Nanobody variants against Psychrobacter ComEA

The target is competence protein ComEA from Psychrobacter: MLSHPVLAAPCFDNAQSAYNYLLTQEAAQSQVRTQTSININRATEAQLVALDGVGSSKAQAIILYREMFGGFKSVDELTKVKGIGAKTVEKNRRRLSVQD

The starting nanobody, numbered sequentially along its chain: EVQLVESGGGLVQPGGSLTLSCAASGFTGSKHYEAWYRQAPGKKRELVAYILIDDDKYYMDSVKGRFTISRDNAKNSVYLQMNSLRAEDTAVYYCAKYDSSGSYYDNGGSAYWGQGTLVTVSS

Predicted complex (target, then binder):
């Protein structure tokens, strides 16, 4: 029974260690893509600033709007937030939701 | 202990002025933004004004040009200067303070609220 020691540098590991490294890289990339889907009714300010054309001020305004009105009923309601127009919504539409 | 205390409400004649204050204590960090809300008897609470972390401001249309929100971070206080008051401005006024660094849903809301201060505009 051979155990393969855990090494710091995968470049001289066997083929299975290289394959496992690639699998973890693929999983991390998939998880990043999943995390860029943003529910505007639950998102933190930090998550909202990841949207194109949304800085800290607009993210704060989004949070204030959803607090005032009990949430967004659709992604298009973002245009009711000060400083957010249809162009900003369209740039981000694939990444936006109102439900998980 | 986190606390918000509103003050400065009272009885004033139409056309008069009041300054509302909201004093915060027990808050840690420097990343908060604030809003003033009001609720008249039998009506829904409404957003009057807000001030964002970068000092960008918003006013509801009916108070624009008459009310001014301001902040003094050294005193941990937010103010609402109310000029040219009208009977329609009669309400309980609440301040709210939002923490931009915290979790949105850990208590079902994003803000800390004061107990309110009554403004009555009457002849």
């Amino acid at each position: 029974m051979l155990s393969h020691p855990v090494l710091a540098a995968p470049c001289f590991d066997n083929a299975q260690s290289a394959y496992n490294y690639l699998l973890t890289q693929e999983a991390a990339q998939s998880q990043v893509r999943t995390q860029t889907s943003i529910n505007i009714n639950r998102a933190t300010e930090a998550q909202l600033v990841a949207l194109d054309g949304v800085g800290s001020s607009k993210a704060q305004a989004i949070i204030l709007y959803r607090e005032m009105f009990g949430g967004f009923k659709s992604v298009d309601e973002l245009t009711k937030v000060k400083g957010i127009g249809a162009k900003t919504v369209e740039k981000n539409r694939r990444r936006l939701s109102v439900q998980d | 202990e986190v606390q918000l205390v509103e003050s400065g409400g009272g009885l004033v004649q139409p056309g008069g002025s009041l300054t509302l204050s909201c004093a915060a204590s027990g808050f840690t960090g420097s990343k908060h933004y604030e809003a003033w809300y009001r609720q008249a008897p039998g009506k829904k609470r409404e957003l009057v004004a807000y001030i964002l972390i970068d000092d960008d401001k918003y006013y509801m249309d009916s108070v624009k040009g008459r009310f001014t929100i301001s902040r003094d971070n050294a005193k941990n206080s937010v103010y609402l200067q109310m000029n040219s008051l009208r009977a329609e401005d009669t309400a309980v006024y609440y301040c709210a303070k939002y923490d931009s660094s915290g979790s949105y849903y850990d208590n079902g809301g994003s803000a800390y609220w004061g107990q309110g201060t009554l403004v009555t505009v009457s002849s």

All structures and binding effects described here are computed, not measured.

Problem 1. Tell me what S100->Y in the binder does to predicted affinity for the target.

Solution. It lowers it. In CDR3, S100 just grazes target E45, and with tyrosine there the binder cannot be placed reliably. The ring may be too bulky for this spot. The starting nanobody remains the template, the best design so far, on which the next step builds.

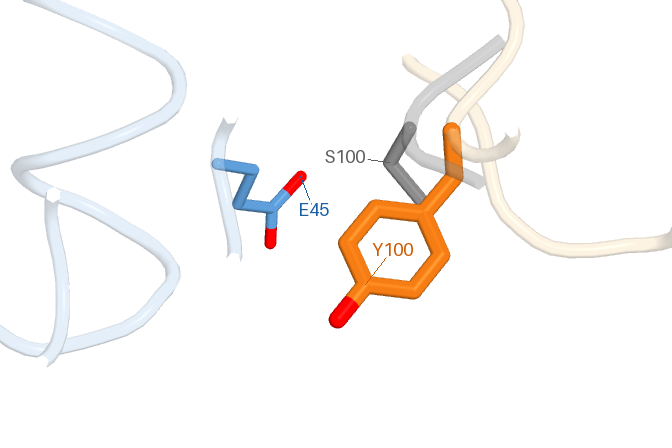
S100->Y is overlaid on the earlier pose beside target E45, with the old side chain gray, the new one orange and the target blue. Throughout, dashed lines are the polar contacts of just the one model drawn; the text goes by what most predictions agree on, which may be fewer bonds.

Problem 2. Is the D55->G + K57->T variant predicted to bind the target more strongly?

Solution. Yes, it appears to, and it becomes the template. In CDR2, position 55 makes no lasting contact before or after, and T57 keeps the backbone hydrogen bond to target K82. The contacts do not explain the gain, and neither change can be credited alone.

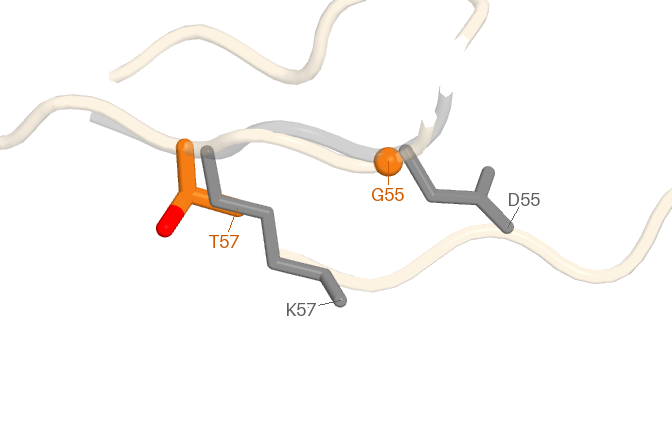
D55->G + K57->T is shown, with no target residue near enough to draw.

Problem 3. Suppose A35->Y is introduced. What happens to binding?

Solution. Predicted binding decreases. A35 in CDR1 lightly touches target L64, and the variant has no dependable pose. A space that suits a methyl group probably cannot hold an aromatic ring.

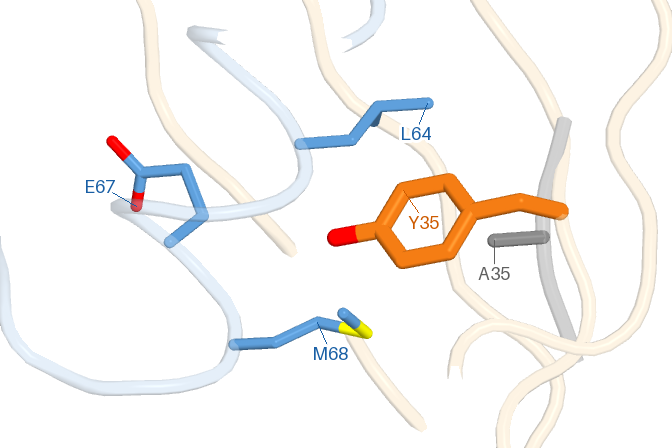
A35->Y is shown with target L64, E67 and M68.

Problem 4. Does S100->R leave binding intact?

Solution. No, it is predicted to impair binding severely. The template's S100 hydrogen-bonds to target E45. Arginine could in principle pair with that glutamate, yet no convincing complex emerges. As with tyrosine, size may be the obstacle.

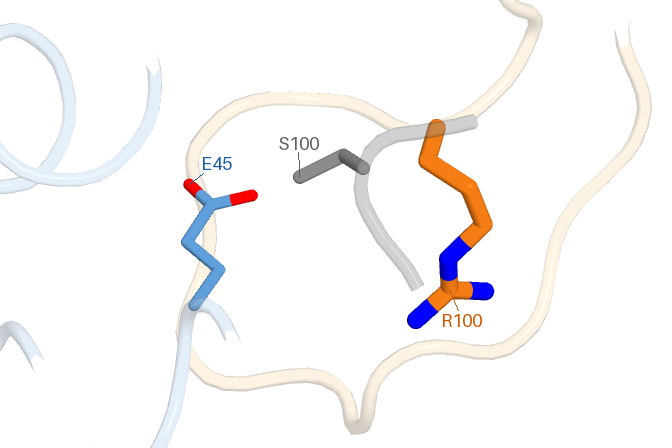
S100->R is shown beside target E45.

Problem 5. Tell me whether Y50->L + S103->G leaves binding better or worse than the template's.

Solution. Far worse, by prediction. Y50 in CDR2 rests against target A61 and L64, while S103 in CDR3 only brushes target T44. The variant's placement is uncertain. Losing a broad ring over a nonpolar patch is a plausible cause, though glycine could also loosen CDR3.

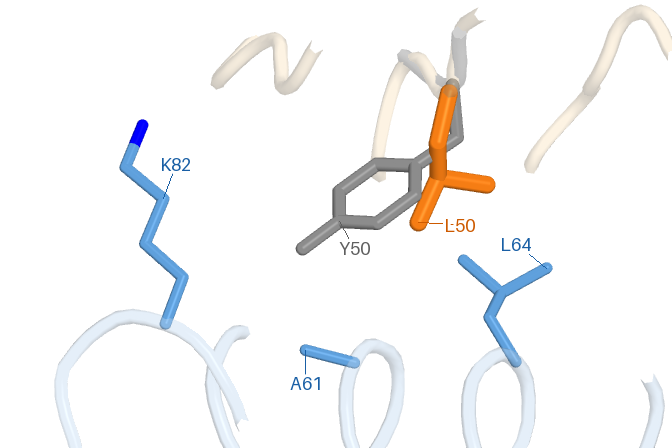
Y50->L is overlaid on the earlier pose with target A61, L64 and K82.

Problem 6. Explain whether Y98->R + N107->S gains or loses affinity compared with the template.

Solution. It loses predicted affinity. In CDR3, Y98 lies against target I63, L64 and E67, and N107 skims target R42. No reliable pose results. Arginine may cover the nonpolar helix surface poorly, but its effect is not isolated.

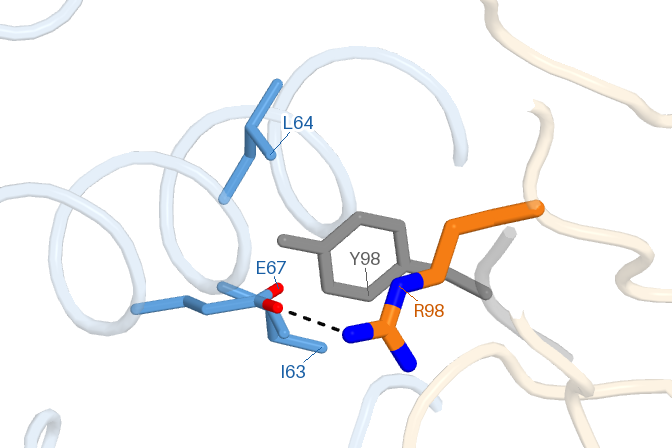
Y98->R is shown with target I63, L64 and E67.

Problem 7. Tell me what L52->V + D56->P does to affinity.

Solution. It sharply lowers predicted affinity. In CDR2, L52 presses on target S57 and D56 forms a salt bridge with target K82. The variant cannot be positioned with confidence. Valine has less reach, and proline removes the charge while constraining the backbone, so either could be responsible.

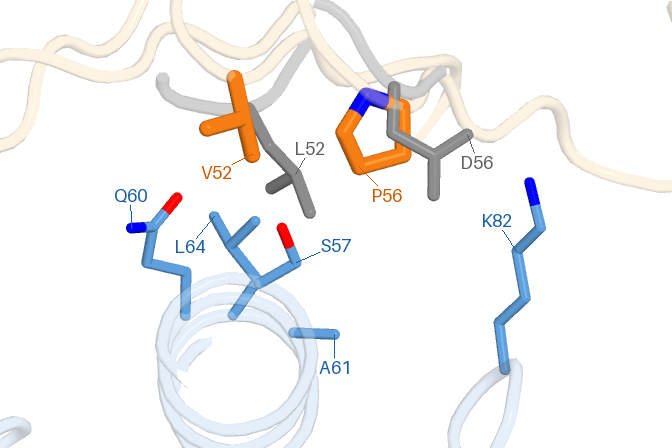
L52->V + D56->P is overlaid on the earlier pose with target S57, Q60, A61, L64 and K82.

Problem 8. Is the Y33->H + N107->H variant predicted to bind more strongly?

Solution. No, it appears to bind more weakly. Y33 in CDR1 sits against target Q60 and L64, whereas binder N107 hardly reaches target R42. The new contacts are uncertain, but a smaller, more polar ring at 33 may cover the leucine less well.

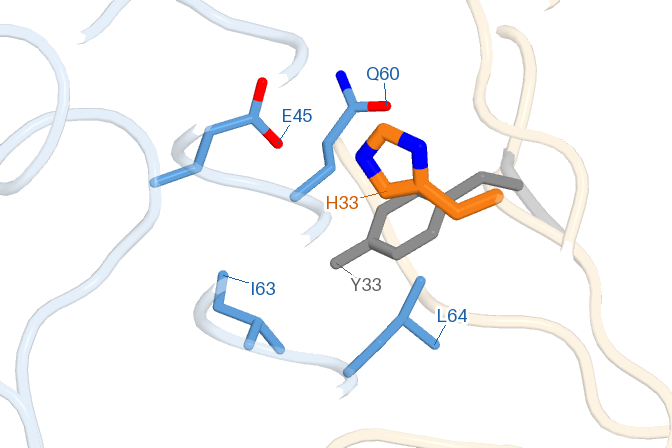
Y33->H is overlaid on the earlier pose with target E45, Q60, I63 and L64.

Problem 9. Suppose S100->E + N107->Q is introduced. What happens to binding?

Solution. Modelled binding decreases, and no trustworthy pose is found. Glutamate replaces the serine that hydrogen-bonds to target E45, plausibly bringing extra bulk and a repelling charge. The change at binder 107, which only grazes target R42, may also contribute.

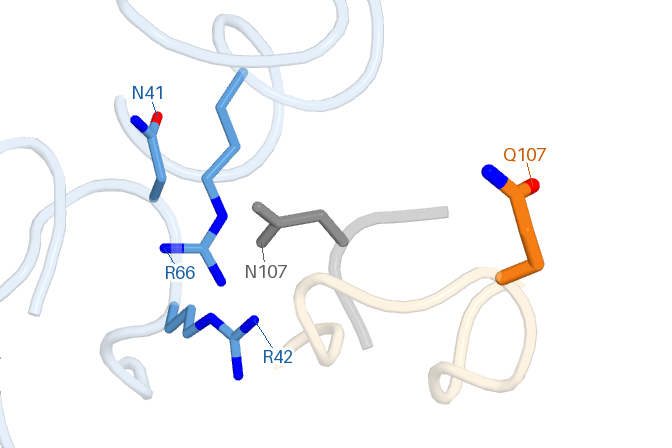
N107->Q is overlaid on the earlier pose with target N41, R42 and R66.

Problem 10. Does I53->V + S110->N leave binding intact?

Solution. Yes, and it improves predicted binding, so both changes enter the template. Like isoleucine, V53 in CDR2 leans on target Q60 and keeps a backbone hydrogen bond to it. Position 110 in CDR3 has no stable contact either way. Elsewhere, binder Y58 now meets target K82, and binder S100 adds a hydrogen bond to target Q60, suggesting an indirect benefit from one change or both.

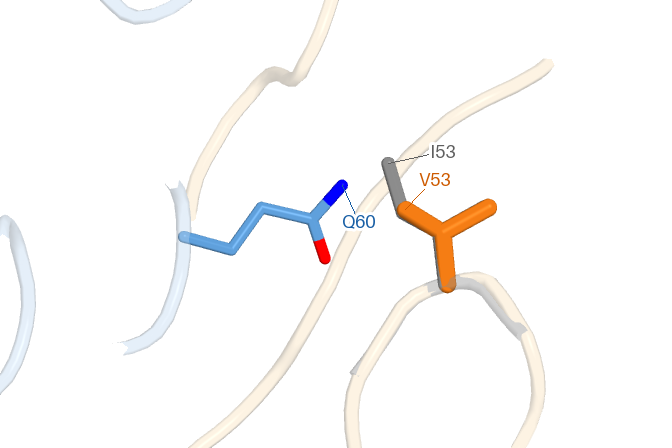
I53->V is shown beside target Q60.

Problem 11. Tell me whether L52->S + S100->K leaves binding better or worse than the template's.

Solution. Much worse in the prediction, with no credible pose. Binder L52 lies against target S57, and binder S100 hydrogen-bonds to target E45 and Q60. Shrinking the first may leave a gap, while lengthening the second may crowd its partners.

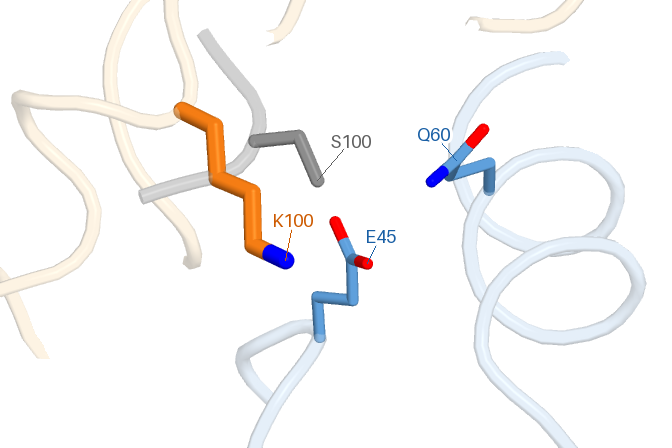
S100->K is overlaid on the earlier pose with target E45 and Q60.

Problem 12. Explain whether S100->P + N107->S gains or loses affinity compared with the template.

Solution. It loses a great deal of predicted affinity. Lacking a hydroxyl, P100 gives up the hydrogen bonds to target E45 and Q60 and merely brushes E45. Binder 107 has no persistent contact before or after, and new packing between binder L52 and target Q60 does not compensate. The lost bonds are the likeliest cause.

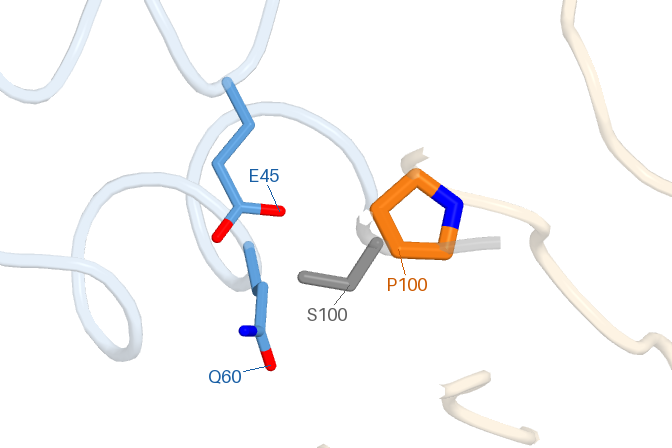
S100->P is shown with target E45 and Q60.

Problem 13. Tell me what V53->T does to affinity.

Solution. It raises predicted affinity, and this variant becomes the template. Threonine resembles valine in shape but swaps a methyl for a hydroxyl. The backbone hydrogen bond to target Q60 remains, and a side-chain hydrogen bond replaces the packing, which probably suits the glutamine's amide better. Binder R45 also gains a salt bridge with target E67, while binder Y37 and Y58 lose their packing against target M68 and K82, respectively.

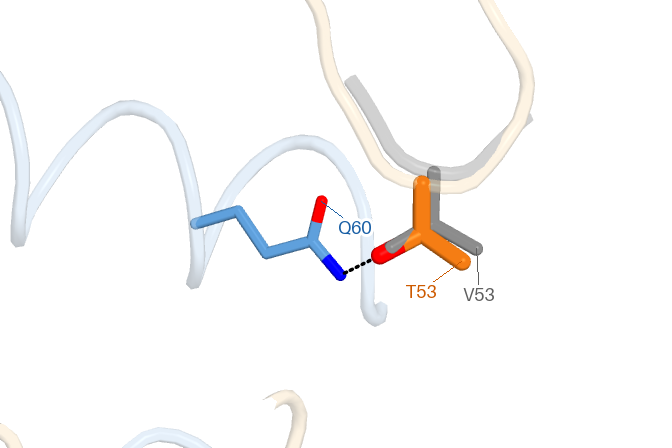
V53->T is shown beside target Q60.

Problem 14. Is the T53->S + Y98->R variant predicted to bind more strongly?

Solution. No, it appears to bind far more weakly. S53 keeps both hydrogen bonds to target Q60, while R98 trades packing against target I63 and L64 for a salt bridge with target E67. The binder shifts: its framework Y37 loses a hydrogen bond to the backbone of target L64 and its packing against target E67, and its R45 loses a hydrogen bond to that glutamate's backbone. One new charge pair apparently cannot repay these losses.

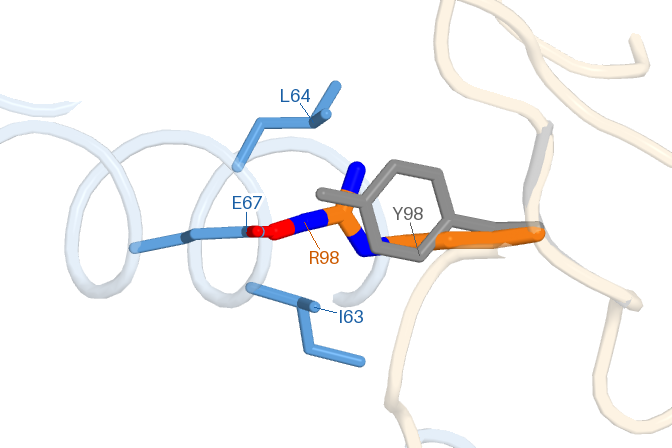
Y98->R is shown with target I63, L64 and E67, the old binder overlaid on the new pose.

Problem 15. Suppose G109->E is introduced. What happens to binding?

Solution. Binding is expected to decrease. G109 in CDR3 lightly touches target T44, I63 and R66, but glutamate finds no lasting partner. The pose moves, and although binder Y98 gains contact with target E67, the same three framework contacts disappear as in step 14. Having no side chain may let glycine sit closer.

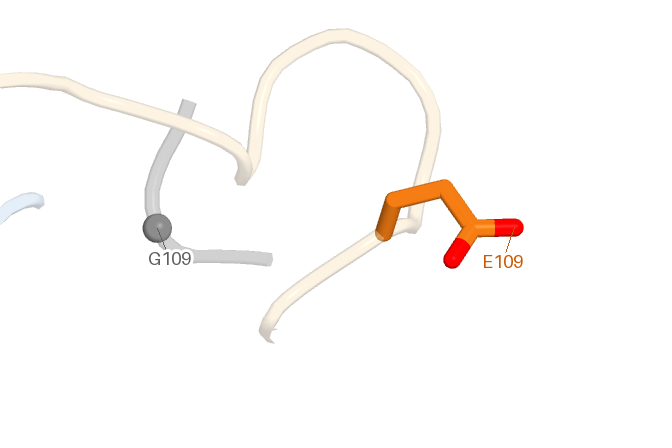
G109->E is shown with the old binder overlaid on the new pose and no target residue near enough to draw.

Problem 16. Does L52->Q leave binding intact?

Solution. No, it badly impairs predicted binding. The leucine rests on target S57, and with glutamine no dependable pose emerges. Together with the valine and serine variants, this single change suggests that position 52 needs both leucine's reach and its nonpolar character.

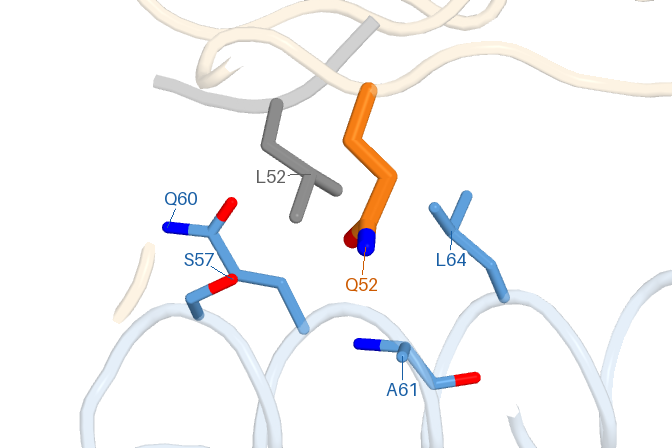
L52->Q is shown with target S57, Q60, A61 and L64.

Problem 17. Tell me whether K31->Y + T53->S leaves binding better or worse than the template's.

Solution. Far worse, as modelled. In CDR1, K31 has no stable contact, whereas Y31 hydrogen-bonds to target E45 and S56. Binder S53 keeps both bonds to target Q60, and binder Y98 gains contact with target E67. Yet the three framework contacts lost in step 14 vanish again, which may outweigh the additions. Both steps include T53->S, making it suspect, but neither isolates it.

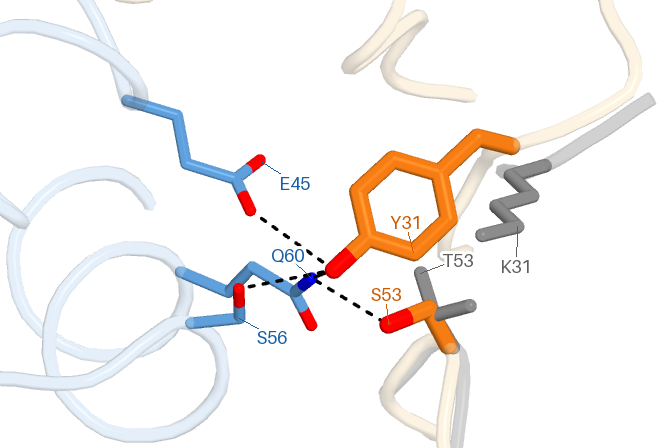
K31->Y + T53->S is shown with target E45, S56 and Q60.

The best design is the template from step 13. It carries I53->T (by way of valine) + D55->G + K57->T + S110->N and is predicted to bind far better than the start, with moderate confidence in its modelled interface.

Its sequence is: EVQLVESGGGLVQPGGSLTLSCAASGFTGSKHYEAWYRQAPGKKRELVAYILTDGDTYYMDSVKGRFTISRDNAKNSVYLQMNSLRAEDTAVYYCAKYDSSGSYYDNGGNAYWGQGTLVTVSS

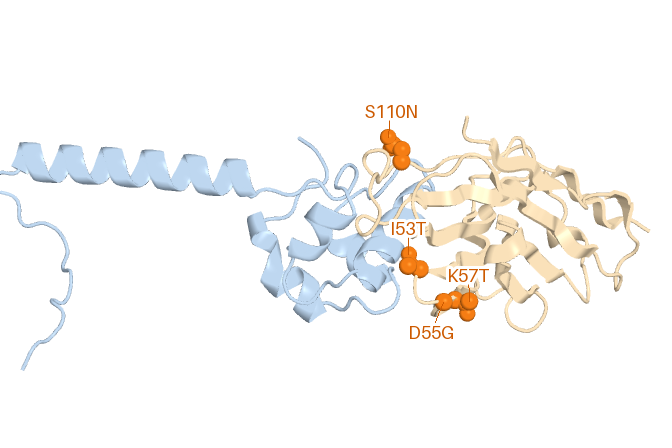
The final complex shows the target in pale blue and the binder in pale orange, with side chains that differ from the start as orange spheres.

The predictions favor a binder that covers the target helix around I63 and L64 with aromatic and nonpolar side chains: tyrosines at 33, 50 and 98, and leucine at 47. Leucine is also preferred at binder 52, against target S57. Small hydroxyl side chains suit the neighboring polar sites, with binder T53 bonding to target Q60 and binder S100 to target E45 and Q60. Binder D54 and D56 engage target S57 and K82, respectively, while framework Y37 and R45 hold the target around L64 and E67.

The predictions disfavor bulk at binder 35, large or charged residues at 100, glutamine at 52 and glutamate in place of G109. Paired changes also argue, less directly, against proline at 56 or 100, serine at 53 and replacing the three central tyrosines. Variants that gain a hydrogen bond or salt bridge while giving up the framework contacts are predicted to bind much worse.